Designing a minibinder for an adenine-specific DNA methyltransferase

The target is a site-specific DNA methyltransferase, an enzyme that methylates adenine. Its binding site is mostly loops, where basic residues such as R110, R118 and R123 mingle with the aromatic F107, Y125 and Y173.

Target sequence: MIIIRYLGGKSRICKDLGGFFNSKLAEKKRQVFVDLFCGSCNVVAEIDNKYHRIANDKHKYLIAMWKAMQEGWIPPDTCSEEEYKYIKQNQDEDMALSGFIGFACSFGGRWFEGYARRKDAYRNYCTEGKRGNIRLIENMKNVQFENKDYKDLEIPDGAIVYCDIPYKGKKQYSLKECGKFNHNEFYDWVEKNKHRFDIYISEYKESTPDGFKIVWEKESKTGLRNINNKKIKTTEVLITPTLS

Starting binder, 66 residues: MDEYEELMSRLTPERRQVLLDKAKELGFEDADEFIDAMFEQEFDVDNIIAYLDGEYKELVERYFKN

This is the structural model for those sequences.
């Protein structure tokens, strides 16, 4: 599967998460799903399109790209290193193009952090990103895209809200457009809102804070190894706050 | 289709030696621990191969420097 990689994209588990949320939406008779840090939209794209789906991200260029694609904009087939550098320096000239190129053509899918090239392969990151995004947008024609700080998004009561935050045990670099993520501030927001709508947060199992319960888990094939060179199973979980 | 199997299949003797040397330099117990750490940071097989070929050194290593 070829996708745009934004940190926390969930490309490897998005179908499993989609299954979980579609089941919860049906079981709880809910009509609204919110992908609060939507990134590459791999998770929201798996949600049945009969539900009202809101996809939010603070990254204005990323959201500009998704909105443009929803309205028929098609990403380019190619992007040279010279074009990449020009777009990086002139991001506001074409925000949708910047939102596409800055992730799809960057090394490791990290916002304009270096032009990605494949010297020993015939793969084209731009074409691959285009193909992946076209497939995703086919399932997102009715998604409501928002470009807000999560604290400022209007969320209907009774929504199911998915939060793909930076994992606490994982070294991250702050993006200028997004700022540094403050986990304490986020969990304060969770506490304030947990009675209004159902909140589900991606994390590693060992990083689950007090006051939360694990409601879904999946072992990772790419887990860390212990001192005896045996793989430690890396377990991704969904957590939800315990209600009193 | 397993990313780990794909990476292993693309390790030349030169790439394997770089992987071993860098794992030790960066303080990993072994090469497998370093590989797992790179996948955890969402680097795909193509990214790791490029790194082992001497490209993107700073962009990758900043996540693993003490």
């Amino acid at each position: 599967m070829i996708i745009i990689r934004y940190l926390g994209g969930k490309s490897r588990i998005c179908k499993d998460l989609g299954g979980f949320f579609n089941s919860k939406l049906a079981e709880k008779k809910r009509q609204v799903f919110v992908d609060l840090f939507c990134g590459s939209c791999n998770v929201v794209a798996e949600i049945d399109n009969k539900y009202h789906r809101i996809a939010n991200d603070k990254h204005k260029y990323l959201i500009a790209m998704w909105k443009a694609m929803q309205e028929g904009w098609i990403p380019p087939d190619t992007c040279s290193e010279e074009e990449y550098k020009y777009i990086k320096q002139n991001q506001d000239e074409d925000m949708a193009l910047s939102g596409f190129i800055g992730f799809a053509c960057s090394f490791g899918g990290r916002w304009f952090e270096g032009y990605a090239r494949r010297k020993d392969a015939y793969r084209n990151y731009c074409t691959e990103g285009k193909r992946g995004n076209i497939r995703l947008i086919e399932n997102m024609k009715n998604v409501q895209f928002e470009n807000k700080d999560y604290k400022d998004l209007e969320i209907p009561d009774g929504a199911i809200v998915y939060c793909d935050i930076p994992y606490k045990g994982k070294k991250q670099y702050s993006l200028k457009e997004c700022g540094k993520f403050n986990h304490n501030e986020f969990y304060d927001w969770v506490e304030k809102n947990k009675h209004r709508f159902d909140i589900y947060i991606s994390e590693y199992k060992e990083s689950t804070p007090d006051g939360f319960k694990i409601v879904w888990e999946k072992e990772s094939k790419t887990g860390l190894r212990n001192i005896n060179n045996k793989k430690i199973k890396t377990t991704e979980v969904l957590i939800t706050p315990t209600l009193s | 289709m397993d990313e780990y199997e794909e990476l292993m299949s693309r390790l030349t003797p030169e790439r394997r030696q770089v992987l071993l040397d860098k794992a030790k330099e960066l303080g990993f117990e072994d090469a497998d621990e370093f590989i797992d750490a790179m996948f955890e940071q969402e680097f795909d097989v193509d990214n790791i191969i490029a790194y082992l070929d001497g490209e993107y050194k700073e962009l990758v290593e900043r996540y693993f420097k003490n």

All structures and binding changes here come from a model's predictions, not from measurements. Mutations are always in the binder, and each variant is compared with the template, the best design so far.

1. Binder Q41, in helix 3, hydrogen-bonds with target R110 and K171, while A50, in helix 4, grazes target F107. What happens to binding if we go with Q41M+A50V? It is predicted to improve. M41 keeps the backbone bond to R110 but drops the K171 bond, and V50 packs against target K119. Extra nonpolar packing may help, though neither mutation is tested alone. This becomes the template.

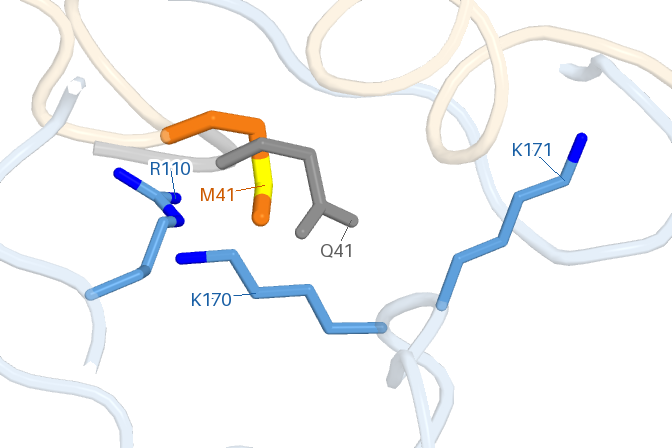
Q41M beside target R110, K170 and K171, with the old side chain gray, the new one orange and target residues blue. The close-ups each come from a single predicted structure, whose polar contacts are dashed; some don't hold up in repeat predictions, and the text doesn't count them.

2. Binder E3, in helix 1, forms a salt bridge with target R12, and loop residue E42 brushes target R5, G8, G9, G108 and R110. Suppose E3K+E42D were introduced: what would happen to binding? It would probably weaken sharply. The model cannot place this binder with confidence. Turning an arginine's acidic partner positive is a plausible cause, but D42 may contribute.

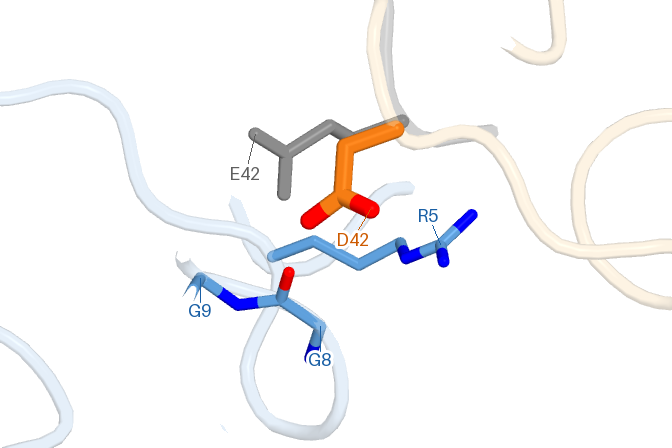
E42D overlaid on the template's pose, near target R5, G8 and G9.

3. Near E42 in the same binder loop, D44 hydrogen-bonds to target Y125. What happens when the binder carries E42Y+D44V? Predicted binding deteriorates badly, and no reliable pose emerges. Valine's side chain cannot make that bond, and tyrosine may be too bulky at 42.

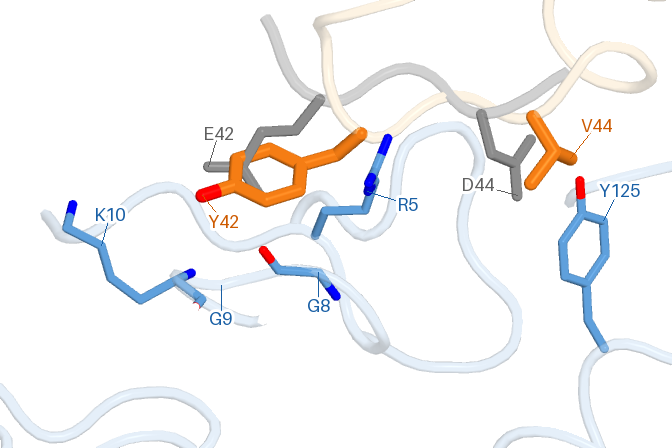
E42Y+D44V overlaid on the template's pose, near target R5, G8, G9, K10 and Y125.

4. Binder N47, in helix 4, rests on target F107 and hydrogen-bonds to Y125. Could N47Q give a tighter hold? No, the modelled hold is looser. Q47 still meets F107, but the Y125 bond goes, as does binder E55's salt bridge to target R117. One extra carbon seems to put the amide out of position.

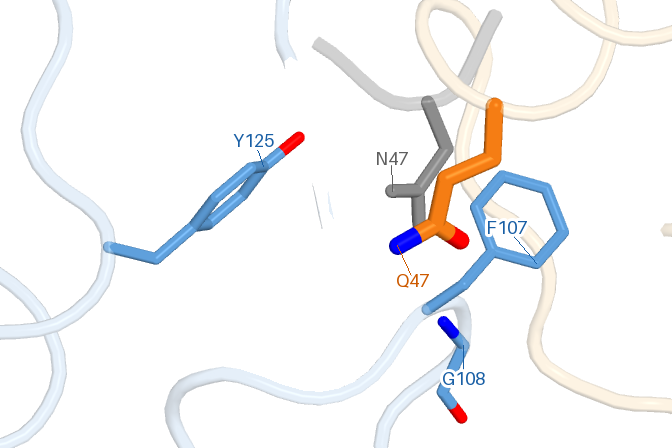
N47Q with target F107, G108 and Y125.

5. The binder's loop residue F43 lies against target F107, G108 and R110. If the F43T variant were made, would it lose grip? Yes, its predicted grip loosens drastically, leaving its placement uncertain. A small polar threonine presumably cannot replace the ring's broad packing surface.

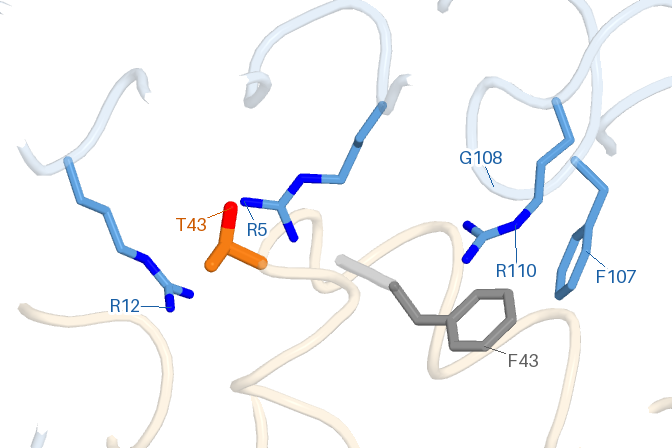
F43T overlaid on the template's pose, among target R5, R12, F107, G108 and R110.

6. Binder loop residue E29 has no lasting target contact, and E42 only skims the surface around target R5 and R110. What happens to binding with E29K+E42G? It is expected to improve. K29 also makes no steady contact, and G42 barely meets the target. Elsewhere, binder E6 and D44 gain salt bridges to target R118 and R123, although binder R10 nears the like-charged R118 and Y56 loses its bond to target R117. Glycine may let the loop settle, but its effect cannot be separated from K29's. Both mutations join the template.

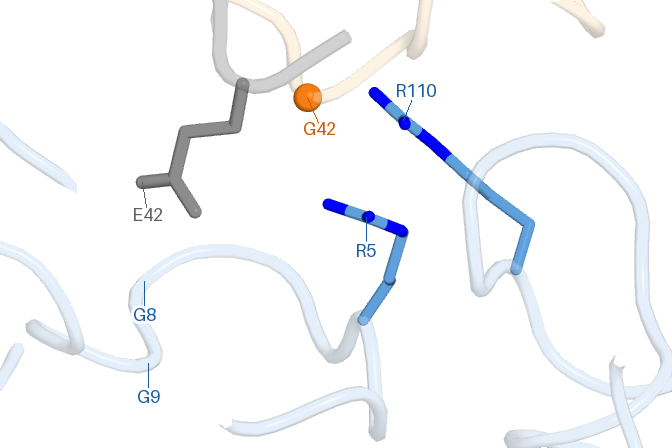
E42G near target R5, G8, G9 and R110.

7. Binder E40, in helix 3, pairs with target R12, hydrogen-bonds to Y204 and touches L224. Binder N47 sits on target F107 and now bonds to G108's backbone. Suppose we introduce E40Q+N47T: how would binding respond? It would probably be far weaker, with no convincing pose. Q40 gives up a charge and threonine lacks asparagine's amide, so either could be responsible.

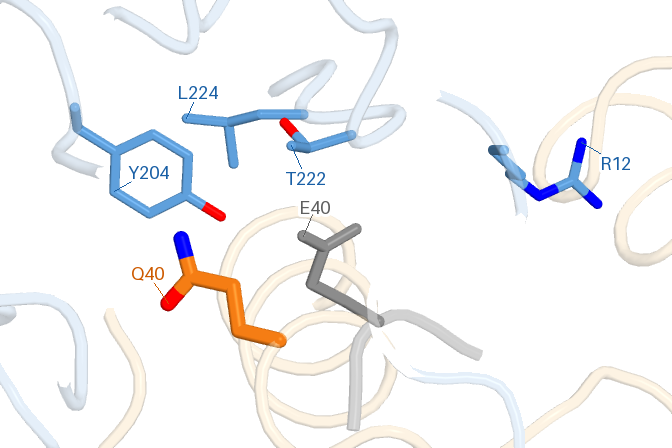
E40Q with target R12, Y204, T222 and L224.

8. Binder R10, in helix 1, sits near the like-charged target R118, and D36, in helix 3, grazes target T222. What happens when the binder carries R10Y+D36I? Binding probably deteriorates. Y10 packs and hydrogen-bonds with R118, and I36 meets target I232, but the pose shifts. The binder's N-terminus gains contacts with target G223 and R225, while its E6, D44 and D53 lose contacts with target R118, Y125 and K119, respectively. Those losses may outweigh the gains.

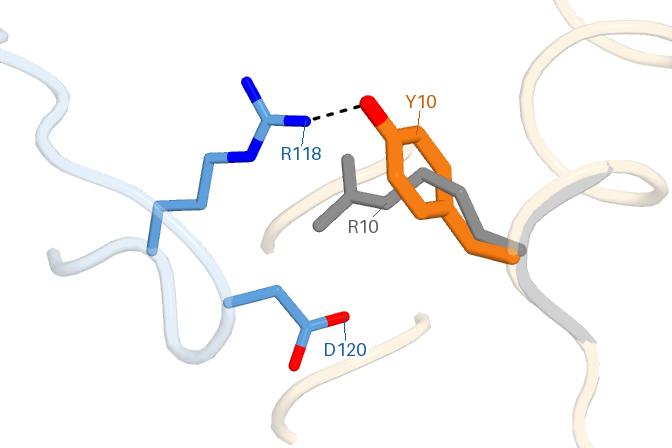
R10Y near target R118 and D120, with the old binder overlaid on the new pose.

9. Binder N47 contacts target F107 and G108, while loop residue E55 forms salt bridges with target R117 and K119. Could N47H+E55D tighten the hold? No, the computed hold is much looser, and the model finds no dependable pose. Histidine may crowd the site, or the shorter aspartate may fall short of its partners.

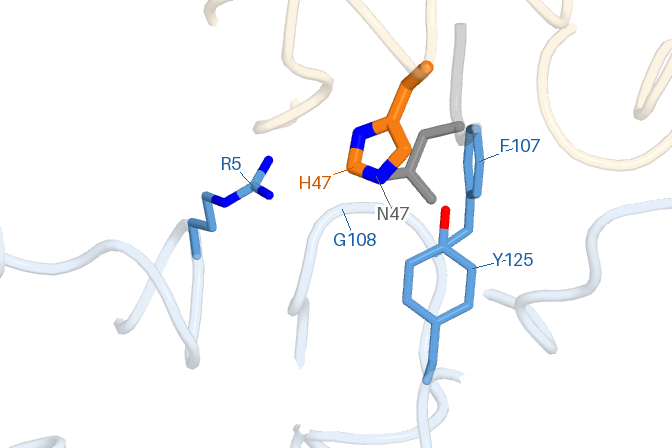
N47H with target R5, F107, G108 and Y125.

10. Binder Y63, in helix 5, packs against target R110, Y173 and E177, hydrogen-bonding to R110 and E177. Would the Y63E variant lose grip? No, its grip is predicted to tighten. E63 trades those contacts for a salt bridge with R110, suggesting that an opposite charge is worth more here than a ring. It is carried into the template.

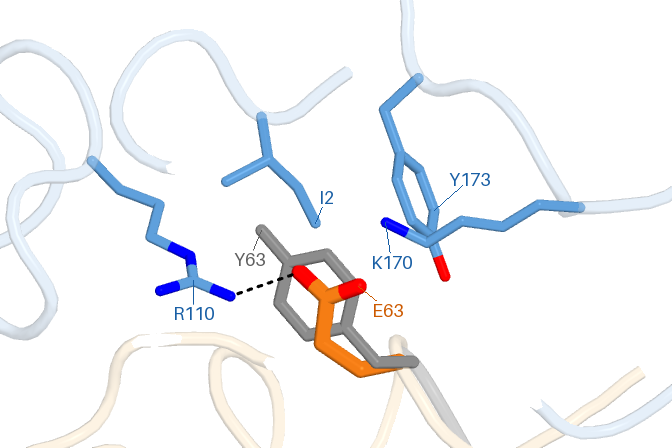
Y63E near target I2, R110, K170 and Y173, with the old binder overlaid on the new pose.

11. Binder E40 still pairs with target R12 but also lies near the acidic E236. What happens to binding if we go with E40Y? Nothing really; the prediction is roughly unchanged. Y40 packs on target R12, Y204 and T222 and hydrogen-bonds to Y204 and E236, while binder K65 loses a backbone bond to target K171. The new contacts seem to offset the lost ones, and the template keeps E40.

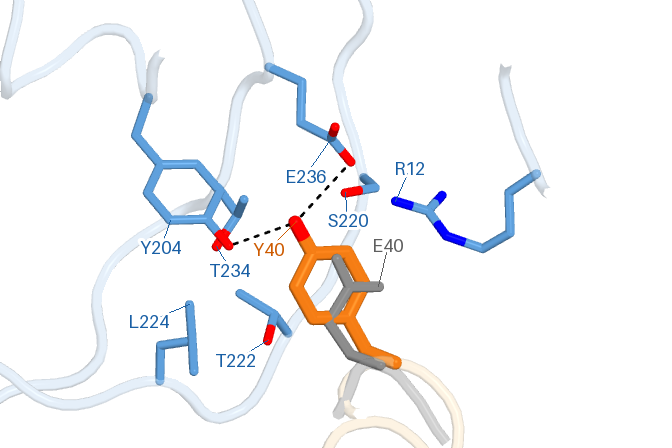
E40Y among target R12, Y204, S220, T222, L224, T234 and E236.

12. In the binder's helix 4, D46 forms salt bridges with target R118 and R123, and D53 with target K119. Suppose D46R+D53L were introduced: what would binding do? It would likely weaken greatly, and the pose becomes unreliable. Both acids vanish and a positive charge faces the arginines, which probably repel it.

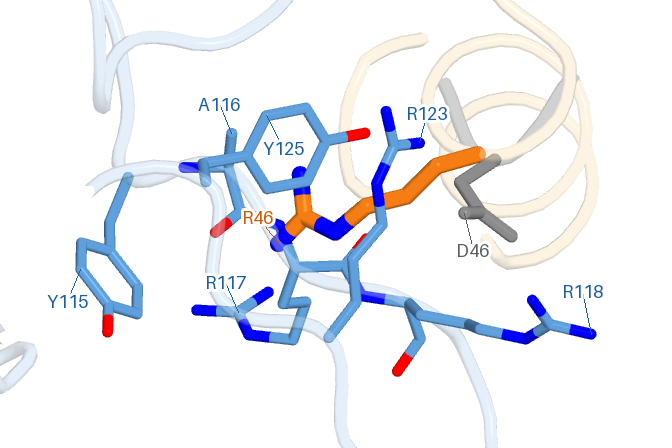
D46R overlaid on the template's pose, near target Y115, A116, R117, R118, R123 and Y125.

13. Binder R62, in helix 5, pairs with target E113 and both packs and backbone-bonds with Y173, though it lies near the positive R110. What happens when the binder carries R62L? Binding probably deteriorates. The pose shifts, leaving L62 with a backbone bond to target K176, and binder K65 loses its bond to target K171. Arginine's contacts apparently outweigh any repulsion.

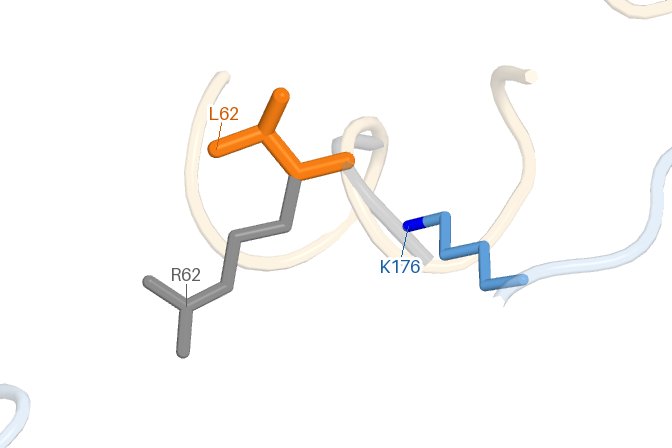
R62L and target K176, with the old binder overlaid on the new pose.

14. Binder D46 packs against target R118 and bridges it and R123. Could D46Y give a tighter hold? No, the predicted hold is far looser. Y46 packs on R123, but both salt bridges disappear, along with binder I49's contact with target K119. New bonds from binder R10 to target D120 and binder Y56 to target R117 do not compensate. This position appears to need its negative charge.

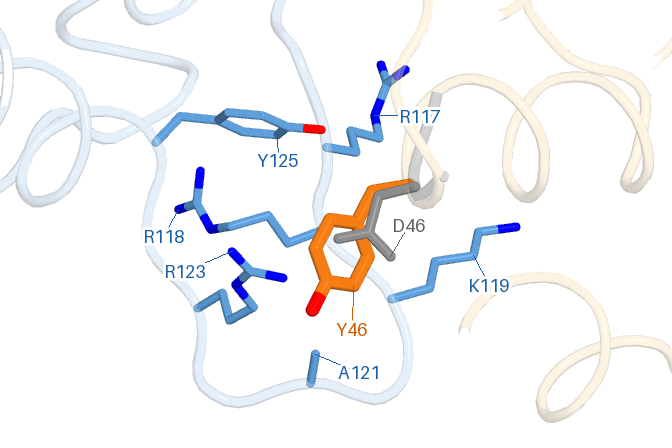
D46Y among target R117, R118, K119, A121, R123 and Y125.

15. Binder M41 packs on target L224 and bonds through its backbone to R110, while F64, in helix 5, has no consistent target contact. Would M41R+F64R lose grip? Yes, its computed grip loosens severely, with no trustworthy pose. R41 may be repelled by R110, or losing F64 may disturb the binder's own packing.

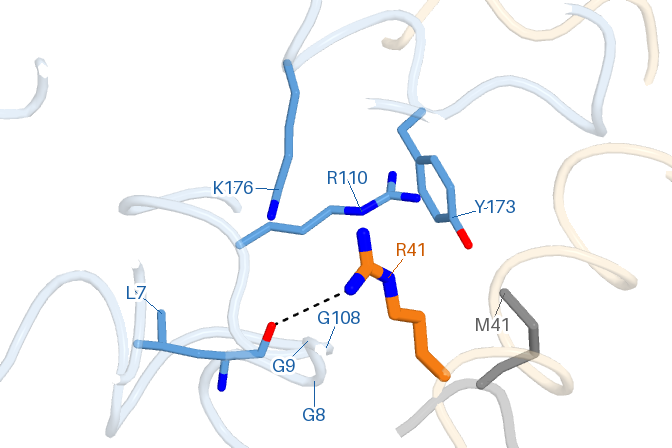
M41R near target L7, G8, G9, G108, R110, Y173 and K176.

The best design overall is variant 10, carrying E29K+Q41M+E42G+A50V+Y63E. It has a confidently modelled interface and is predicted to bind far better than the start.

Final sequence: MDEYEELMSRLTPERRQVLLDKAKELGFKDADEFIDAMFEMGFDVDNIIVYLDGEYKELVEREFKN

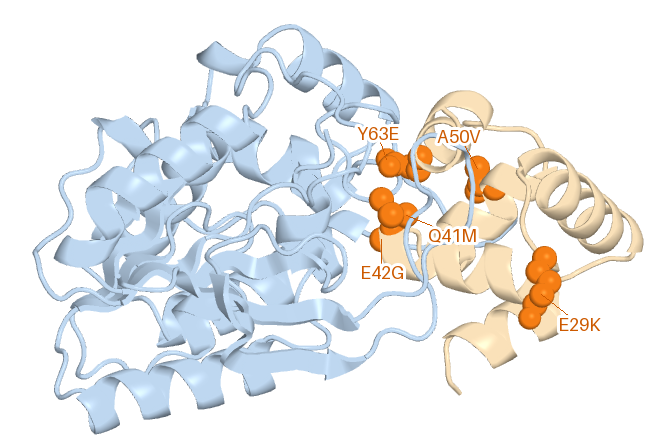
The final complex, with the target pale blue, the binder pale orange and mutated side chains as orange spheres.

The predictions favor a binder that surrounds target F107 with packing side chains and meets the basic loops with acids. Binder F43, V50, Y56, L59 and V60 cover F107, with the best evidence for a large ring at 43. Asparagine suits the neighboring position 47 better than any replacement tried.

Among the binder's acids, single mutations support D46 facing target R118 and R123, and E63 facing target R110. Binder D44, D53 and E55 add salt bridges but were changed only in pairs. Binder R62 supplies a useful positive charge opposite target E113, and position 40 accepts glutamate or tyrosine. M41, V50, K29 and G42 are favored only as the pairs in which they arrived.

The predictions argue against shrinking F43, lengthening N47, or removing the charge at 46 or 62. They also suggest caution with new positive charges facing the target's arginines, and with local gains that pull the binder away from its existing contacts.